# Substitutions in a nanobody designed against cyclic pyranopterin monophosphate synthase

The starting design was a 122-residue nanobody that laid its third complementarity-determining loop, CDR3, along a strand of its target, cyclic pyranopterin monophosphate synthase. All structures here were computed, so every effect on binding is a prediction rather than a measurement.

Target: MQPLRMIDVGDKPVTRRMARASGLIRAQPATIVRLAAGNLEKGDALTAAHFAGVMAAKQTSTLVPLCHPLPLDAVELALTICGPEYVSIEATVRATTRTGVEMEALCAVTAAALTIYDMCKSIDRTMSIESIRLEEKTGGIRGNFLRS

Starting design: EVQVVESGGGLVQPGGSLRLSCAASGFGDKYRKASIGWYRQAPGNQHERVAIITSRGSTYYPDSVKGRFTISRDNAKNTGYLQMNSLKSEDTAVYYCATETRNPRGFKVIYWGQGTQVTVSS

Backbone model:
Amino acid sequence: MQPLRMIDVGDKPVTRRMARASGLIRAQPATIVRLAAGNLEKGDALTAAHFAGVMAAKQTSTLVPLCHPLPLDAVELALTICGPEYVSIEATVRATTRTGVEMEALCAVTAAALTIYDMCKSIDRTMSIESIRLEEKTGGIRGNFLRS
Amino acid sequence: EVQVVESGGGLVQPGGSLRLSCAASGFGDKYRKASIGWYRQAPGNQHERVAIITSRGSTYYPDSVKGRFTISRDNAKNTGYLQMNSLKSEDTAVYYCATETRNPRGFKVIYWGQGTQVTVSS
């Protein structure tokens, strides 16, 4: 059995790194209408999800135990209502560090989706969080990634 | 409910032309405030936006189609159009129409059509 370990990144160069991740939350059309209006019982779920994603990016190492804690330069979320049945979530994270920020971007998307789920669950029990994935990363020594 | 439906796809020879239509319903009088976009996706590729026309009539195209594709809109019919001229084999894709607005809180709202196939056969 291989032991768990956090990878030693001390010899890696410090570079400007970016990662972009996406996902979606699928819901009934009536739920999407309520989301767009911001009139849920718990309030404006899209605004809450935006902040939840920003916070989750900053807290990634507390959620994913072998990730290095990283100072982030920027966290940007875009939430798009894609009628009639889903909200698209995209997160872009930038840092000047020795390791990539793809987990920070993925956590941001995930937490935003979970926040929407929580705030809508009283009116829609059939939602699904789907297609959380890395779309792009740059700045690593092993090269860039762009999903096709 | 708001719906967007594409039509006009088909098989065409290289150098030929097609005109795609994007019929919108359920917008009522608010269609004129939307932006209309055309996107395409070939197998294994991400969506590429090939044209957008704003509510004020401004148009934008990527270099890959500039000069060959023309987007237009008829607000009286709630319909957008994409005229595609001088078609090439690399234009083969499923073409999607999208309408874009913003809700009162500033979040983008998009309605996608189901897509129409365009095939340029050599």

Residues are numbered sequentially along each chain, not by an antibody scheme. Binder K108 and I110 formed backbone hydrogen bonds with the target strand at I81 and G83, while binder V109 and Y111 rested against it. Earlier in the loop, N103 bonded to target A36, R105 paired with target D44, and F107 lay against target L46 and L79. Q46 of the binder framework reached target R147 and S148.

## Candidate 1: N103S

Binder N103, hydrogen-bonded to the backbone of target A36, became serine. The predicted effect on binding was about neutral, so the starting design remained the reference, the design to beat. Serine only grazed A36, and binder Q46 lost its contacts, suggesting that these interactions contributed little here.

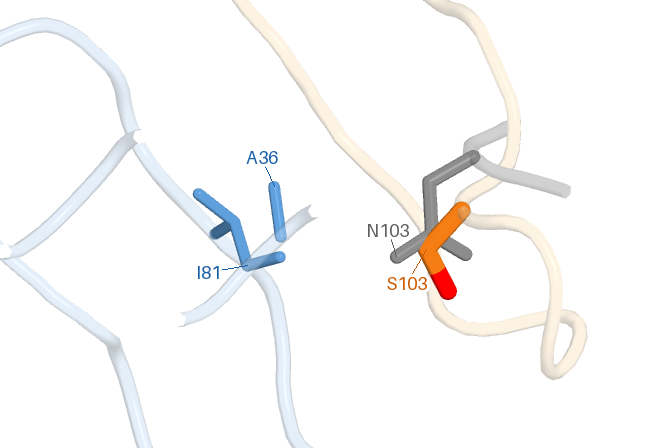
N103S beside target A36 and I81, with the old side chain gray, the new one orange and target residues blue. Dashes in these pictures mark polar contacts in a single prediction; the text goes by what most predictions agree on, which may be fewer bonds.

## Candidate 2: F107R

Arginine replaced binder F107, which touched target L46 and L79. Predicted affinity went down, and the substitution was dropped. The complex could not be modeled reliably, but a charged group probably suited the two leucines less well than a nonpolar ring.

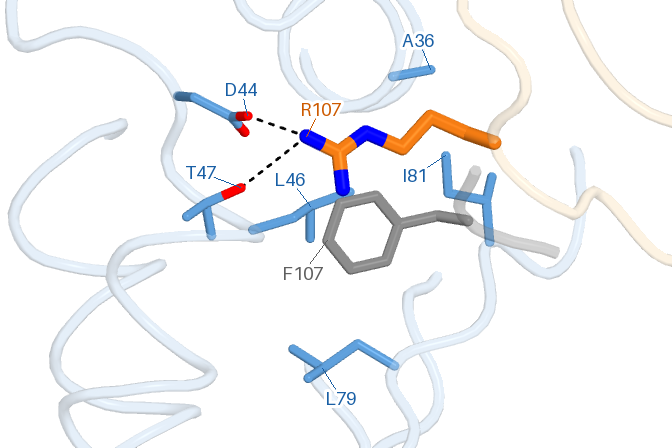
F107R among target residues including L46 and L79.

## Candidate 3: I110D

Binder I110, which leaned on target T80 and paired its backbone with target I81 and G83, became aspartate. I110D made predicted binding stronger, and this candidate became the reference.

The backbone bonds survived, although the T80 packing and the bond from binder Q46 to target R147 were lost. Binder V109 now touched target A36, binder Y111 reached target P84, and binder W112 added a backbone bond to target G83. The gain may have come from this more extensive seating along the strand.

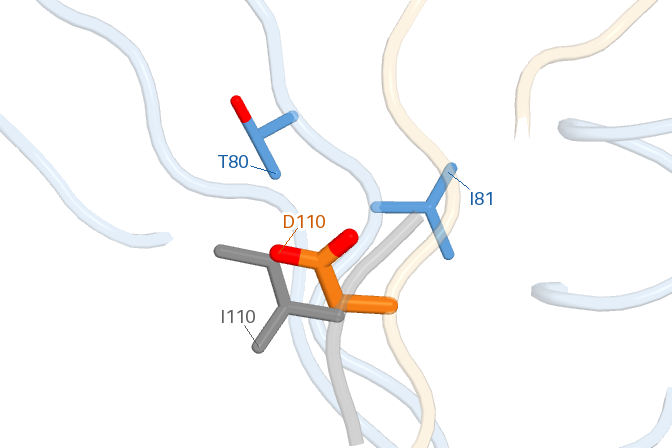
I110D beside target T80 and I81.

## Candidate 4: Y60N, R105S and F107Y

Binder Y60, in CDR2, had no lasting target contact, R105 formed a salt bridge with target D44, and F107 touched target L46, T47 and L79. Modeling Y60N, R105S and F107Y together suggested roughly unchanged binding, and the reference stood.

N60 made no lasting contact either. S105 hydrogen-bonded to D44, while Y107 kept the ring's contacts and added packing and a hydrogen bond with target H50. These gains may have offset losing the salt bridge and a bond from binder Q46 to target S148.

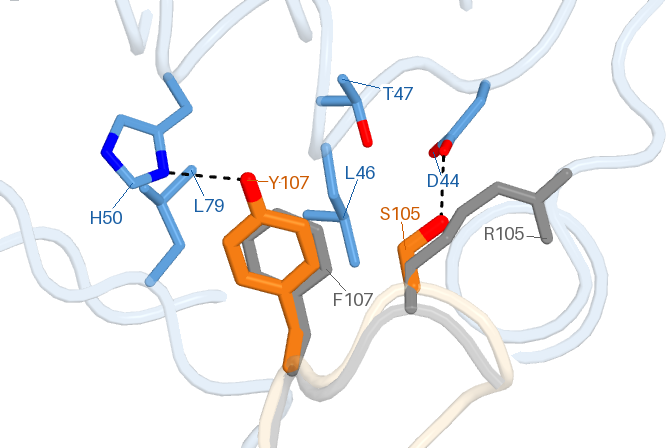
F107Y and R105S with target D44, L46, T47, H50 and L79.

## Candidate 5: N103R, F107M and D110K

These substitutions altered binder N103, bonded to target A36; F107, against target L46, T47 and L79; and D110, paired with the target strand. Their predicted effect on binding was strongly negative, and none was kept. No dependable structure emerged. Added positive charge or the missing ring could have been responsible.

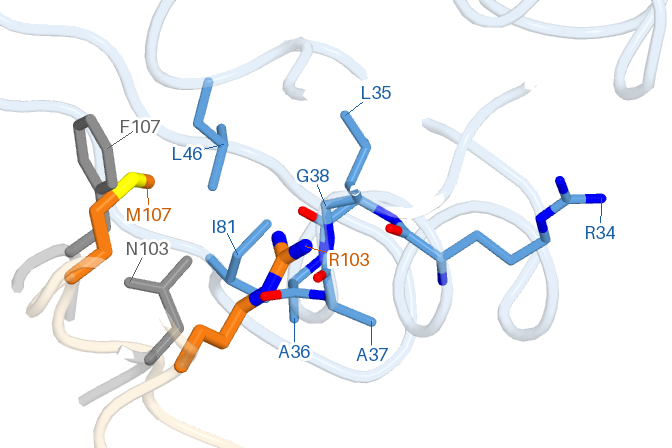
F107M and N103R overlaid on the reference pose near target A36, L46 and I81.

## Candidate 6: R105H, D110T and Y111S

Before becoming histidine, threonine and serine, binder R105 bridged to target D44, D110 paired with the target strand, and Y111 covered target G83 and P84. Predicted affinity fell sharply, leaving the reference in place. The binder's position was uncertain, although removing both a salt bridge and aromatic packing was a plausible cause.

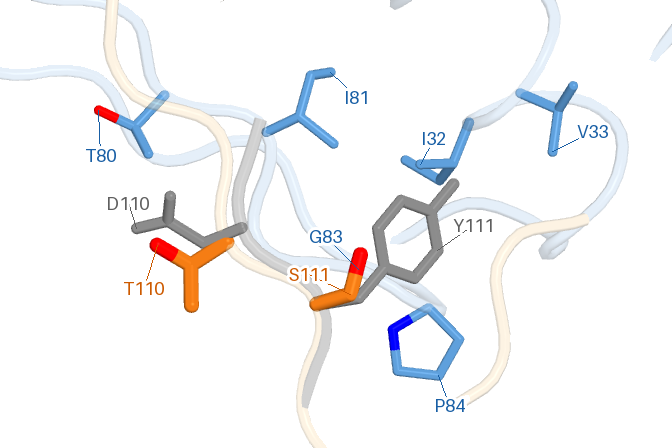
D110T and Y111S overlaid on the reference pose near target T80, I81, G83 and P84.

## Candidate 7: N103P, K108S and Y111R

Binder N103 had bonded to target A36, K108 had touched target T80 and paired with I81, and Y111 had covered target G83 and P84. Substituting proline, serine and arginine made predicted binding much weaker, and the candidate was discarded. No reliable arrangement was found. Proline may have distorted the loop, or the other changes may have loosened its packing.

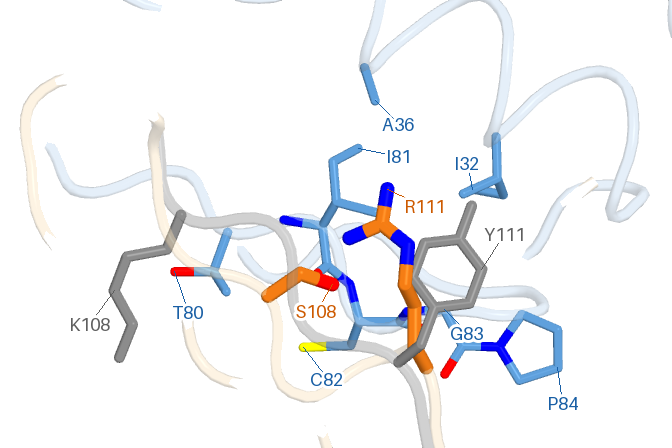
K108S and Y111R overlaid on the reference pose near target T80, I81, G83 and P84.

## Candidate 8: T54D

Binder T54, a CDR2 residue without lasting target contact, became aspartate. Modeling suggested much poorer binding, so threonine stayed. Aspartate made no lasting contact either, and the contacts did not explain the result.

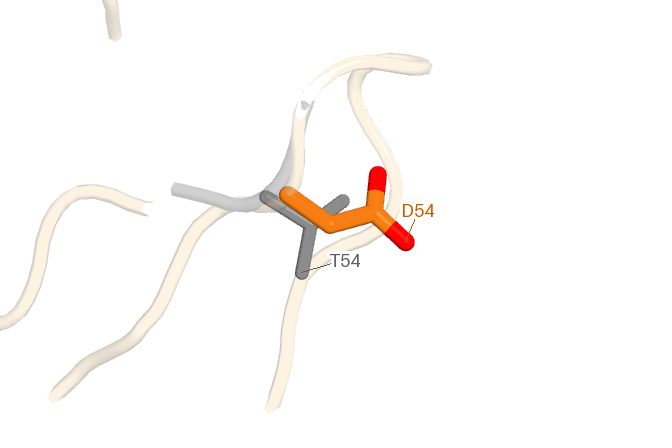
T54D, with no target residue near enough to draw.

## Candidate 9: R105L

Leucine replaced binder R105, the salt-bridge partner of target D44. The predicted effect on binding was strongly negative, and arginine was retained. The modeled placement was unreliable, perhaps because leucine left D44 without a polar partner.

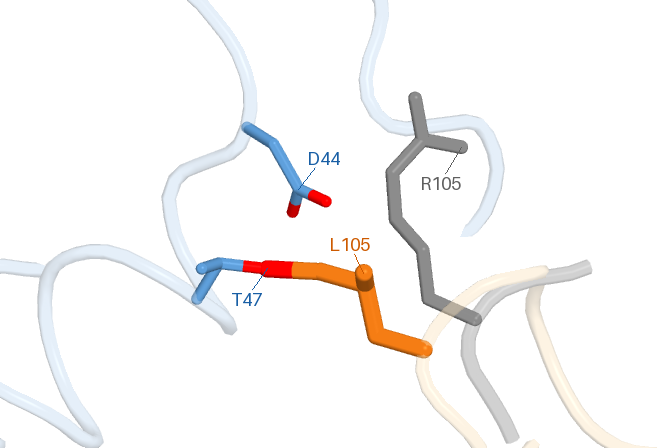
R105L beside target D44 and T47.

## Candidate 10: R105Y

The same binder arginine, paired with target D44, became tyrosine. Predicted affinity dropped steeply, and the reference was unchanged. There was no trustworthy structure to inspect. Tyrosine carries a hydroxyl, as serine did in candidate 4, but its bulky ring may have kept that group from engaging D44.

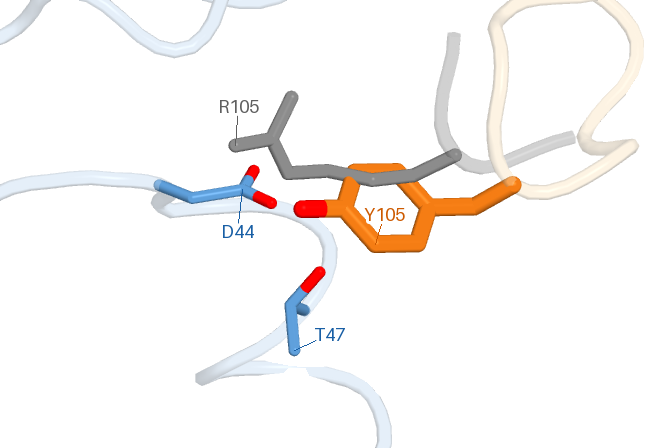
R105Y overlaid on the reference pose beside target D44 and T47.

## Candidate 11: Y111W

Binder Y111, resting on target G83 and P84, became tryptophan. Y111W made predicted binding stronger and joined I110D in the reference.

Tryptophan kept both contacts and extended to I32 and V33 on a target helix, while binder F107 gained contact with target H50. The larger ring probably helped by covering nonpolar surface between strand and helix.

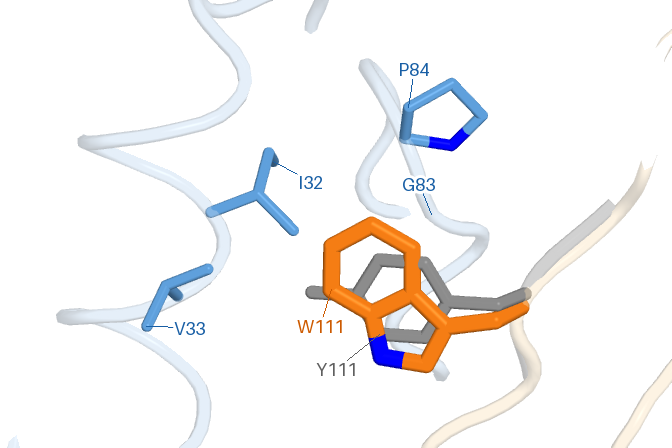
Y111W with target I32, V33, G83 and P84.

## Candidate 12: R105L

Leucine was tried again at binder R105, which now lay against target D44, formed a salt bridge with it, and bonded to the backbone of target A37. Modeling suggested much poorer binding, and the substitution was rejected. No dependable placement resulted; W111 apparently could not compensate for removing those polar interactions.

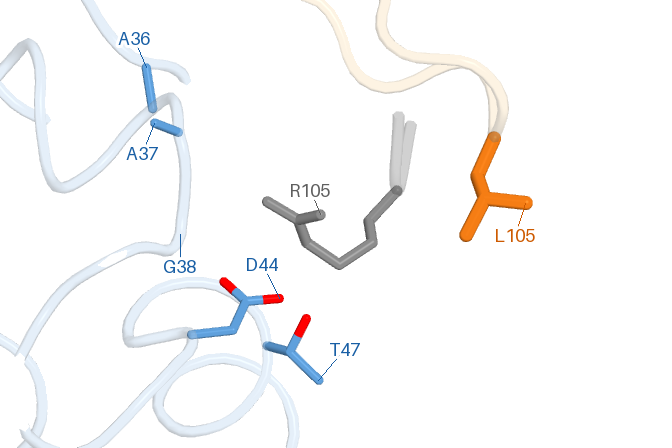
R105L overlaid on the reference pose near target A37, G38 and D44.

## Candidate 13: N103S, R105L and D110I

Serine, leucine and isoleucine replaced binder N103, bonded to target A36; R105, engaging target A37 and D44; and D110, paired with the target strand. The predicted effect on binding was strongly negative, and the reference held.

S103 scarcely reached A36, L105 merely rested against D44, and I110 kept the backbone bonds while touching target T80. Binder F107 lost target H50, and binder W112 lost target C82. The missing polar bonds probably outweighed the restored T80 packing.

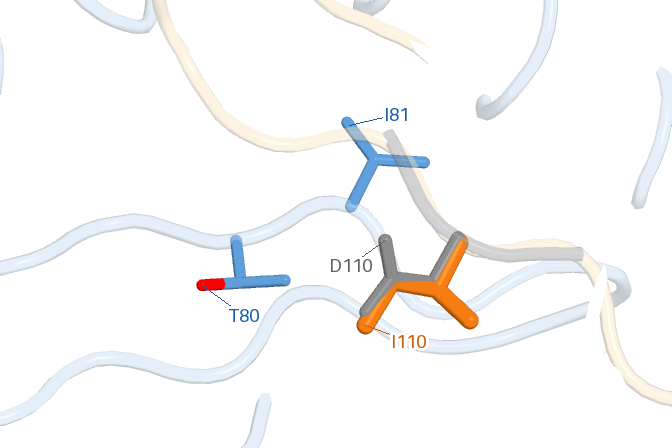
D110I beside target T80 and I81.

## Candidate 14: D110N

Binder D110, backbone-bonded to target I81 and G83, became asparagine. Predicted affinity went down, so aspartate stayed. Both bonds persisted, but binder F107 lost contact with target H50. Because the two side chains are similar in shape, negative charge may have helped in this setting, although no salt bridge accounted for it.

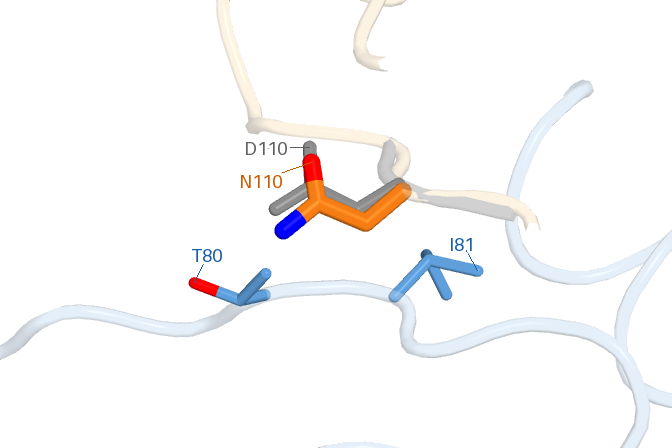
D110N beside target T80 and I81.

## Candidate 15: R105L, F107H and D110I

Binder R105 had engaged target A37 and D44, F107 had touched target L46, T47, H50 and L79, and D110 had paired with the target strand. Together, R105L, F107H and D110I made predicted binding stronger, and all three entered the reference.

H107 hydrogen-bonded to target D44 and T47 and lay against both, as well as L46. L105 touched target G38 and D44, and I110 kept its backbone bonds while touching target T80. Binder N103 moved its bond to the backbone of target L35 and rested on A36. Binder Q46 gained packing with target S148, whereas W111 lost target I32 and V33.

Histidine may have taken over as the polar partner of D44, making leucine acceptable at binder position 105. Candidate 13 shared L105 and I110 but also carried N103S, so the comparison did not isolate histidine.

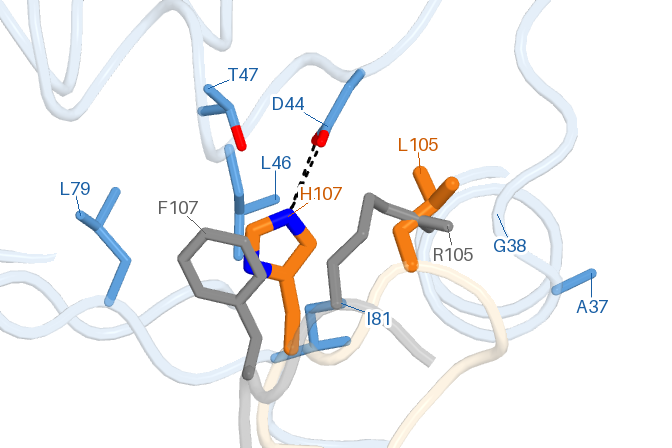
F107H and R105L among target residues including G38, D44, L46 and T47.

## Candidate 16: H107R, I110V and W111Y

Binder H107 had bonded to target D44 and T47, I110 had touched target T80 while pairing with the strand, and W111 had covered target G83 and P84. Modeling their replacement by arginine, valine and tyrosine suggested much poorer binding, and none was adopted. The geometry was uncertain, but losing histidine's bonds while shrinking two packing residues was a possible explanation.

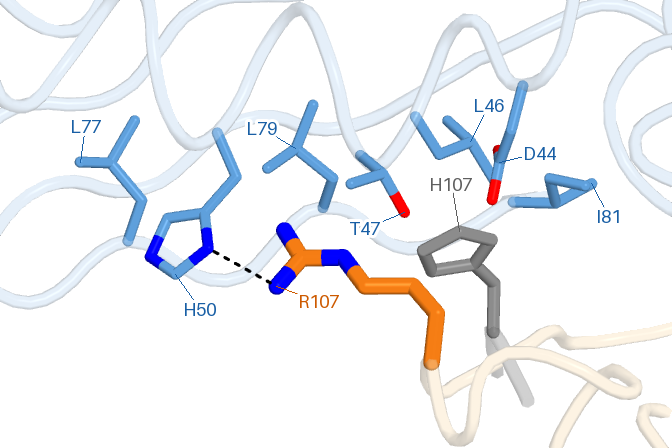
H107R among target residues including D44, L46 and T47.

## Candidate 17: N103I

Isoleucine replaced binder N103, which bonded to the backbone of target L35 and rested on A36. The predicted effect on binding was strongly negative, and asparagine stayed.

The binder shifted, leaving I103 just brushing target L46 and bringing L105 against target T47, H50 and F51. Binder P104 lost target A37, and binder Q46 lost target S148. Since serine had been tolerated in the starting design, isoleucine's branched, nonpolar bulk may have mattered alongside the lost bond.

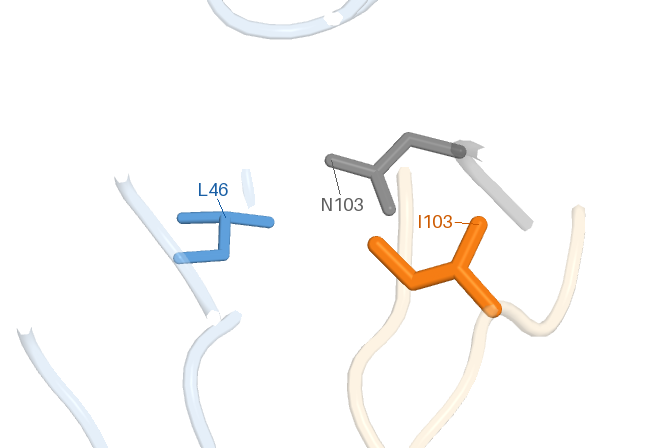
N103I near target L46, with the earlier binder overlaid on the new pose.

## Candidate 18: H107N

Binder H107, bonded to target D44 and T47 and touching L46, became asparagine. Predicted affinity fell sharply, and histidine was kept. No reliable complex emerged. Asparagine can form hydrogen bonds, but probably lacked the ring's reach and packing surface.

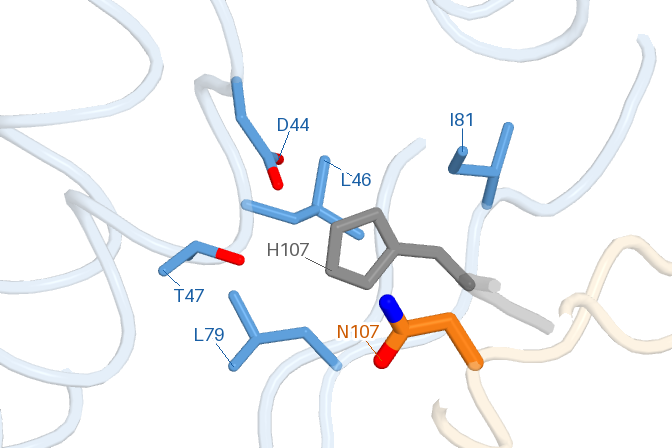
H107N overlaid on the reference pose near target D44, L46 and T47.

## The design with R105L, F107H and Y111W

Candidate 15 was the best overall, with a confidently modeled interface and much better predicted binding than the start. Binder position 110 had returned to isoleucine, leaving three net substitutions.

Final design: EVQVVESGGGLVQPGGSLRLSCAASGFGDKYRKASIGWYRQAPGNQHERVAIITSRGSTYYPDSVKGRFTISRDNAKNTGYLQMNSLKSEDTAVYYCATETRNPLGHKVIWWGQGTQVTVSS

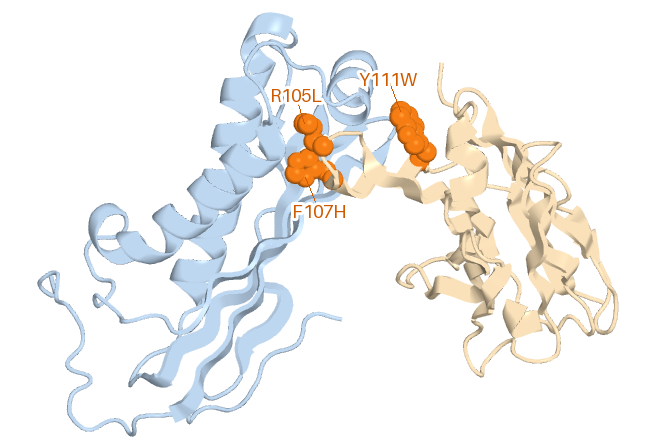
The whole final complex, with the target pale blue, the binder pale orange and side chains that differ from the start as orange spheres.

The predictions favored an interface built on backbone pairing of binder positions 108, 110 and 112 with target I81 and G83, supported by V109 packing and by Q46 at target S148. At binder position 111 they favored a large aromatic residue, with tryptophan ahead of tyrosine. At 110, aspartate beat isoleucine and asparagine in single substitutions, although isoleucine served in the best combination.

They also favored a polar partner for target D44, either binder R105 or H107 accompanied by L105. Binder position 107 did best with a ring against target L46, and 103 with a small polar residue, preferably asparagine, beside target L35 and A36. The modeled choices to avoid were arginine or asparagine at 107, isoleucine at 103, aspartate at 54, and leucine or tyrosine at 105 when nothing else bonded to target D44.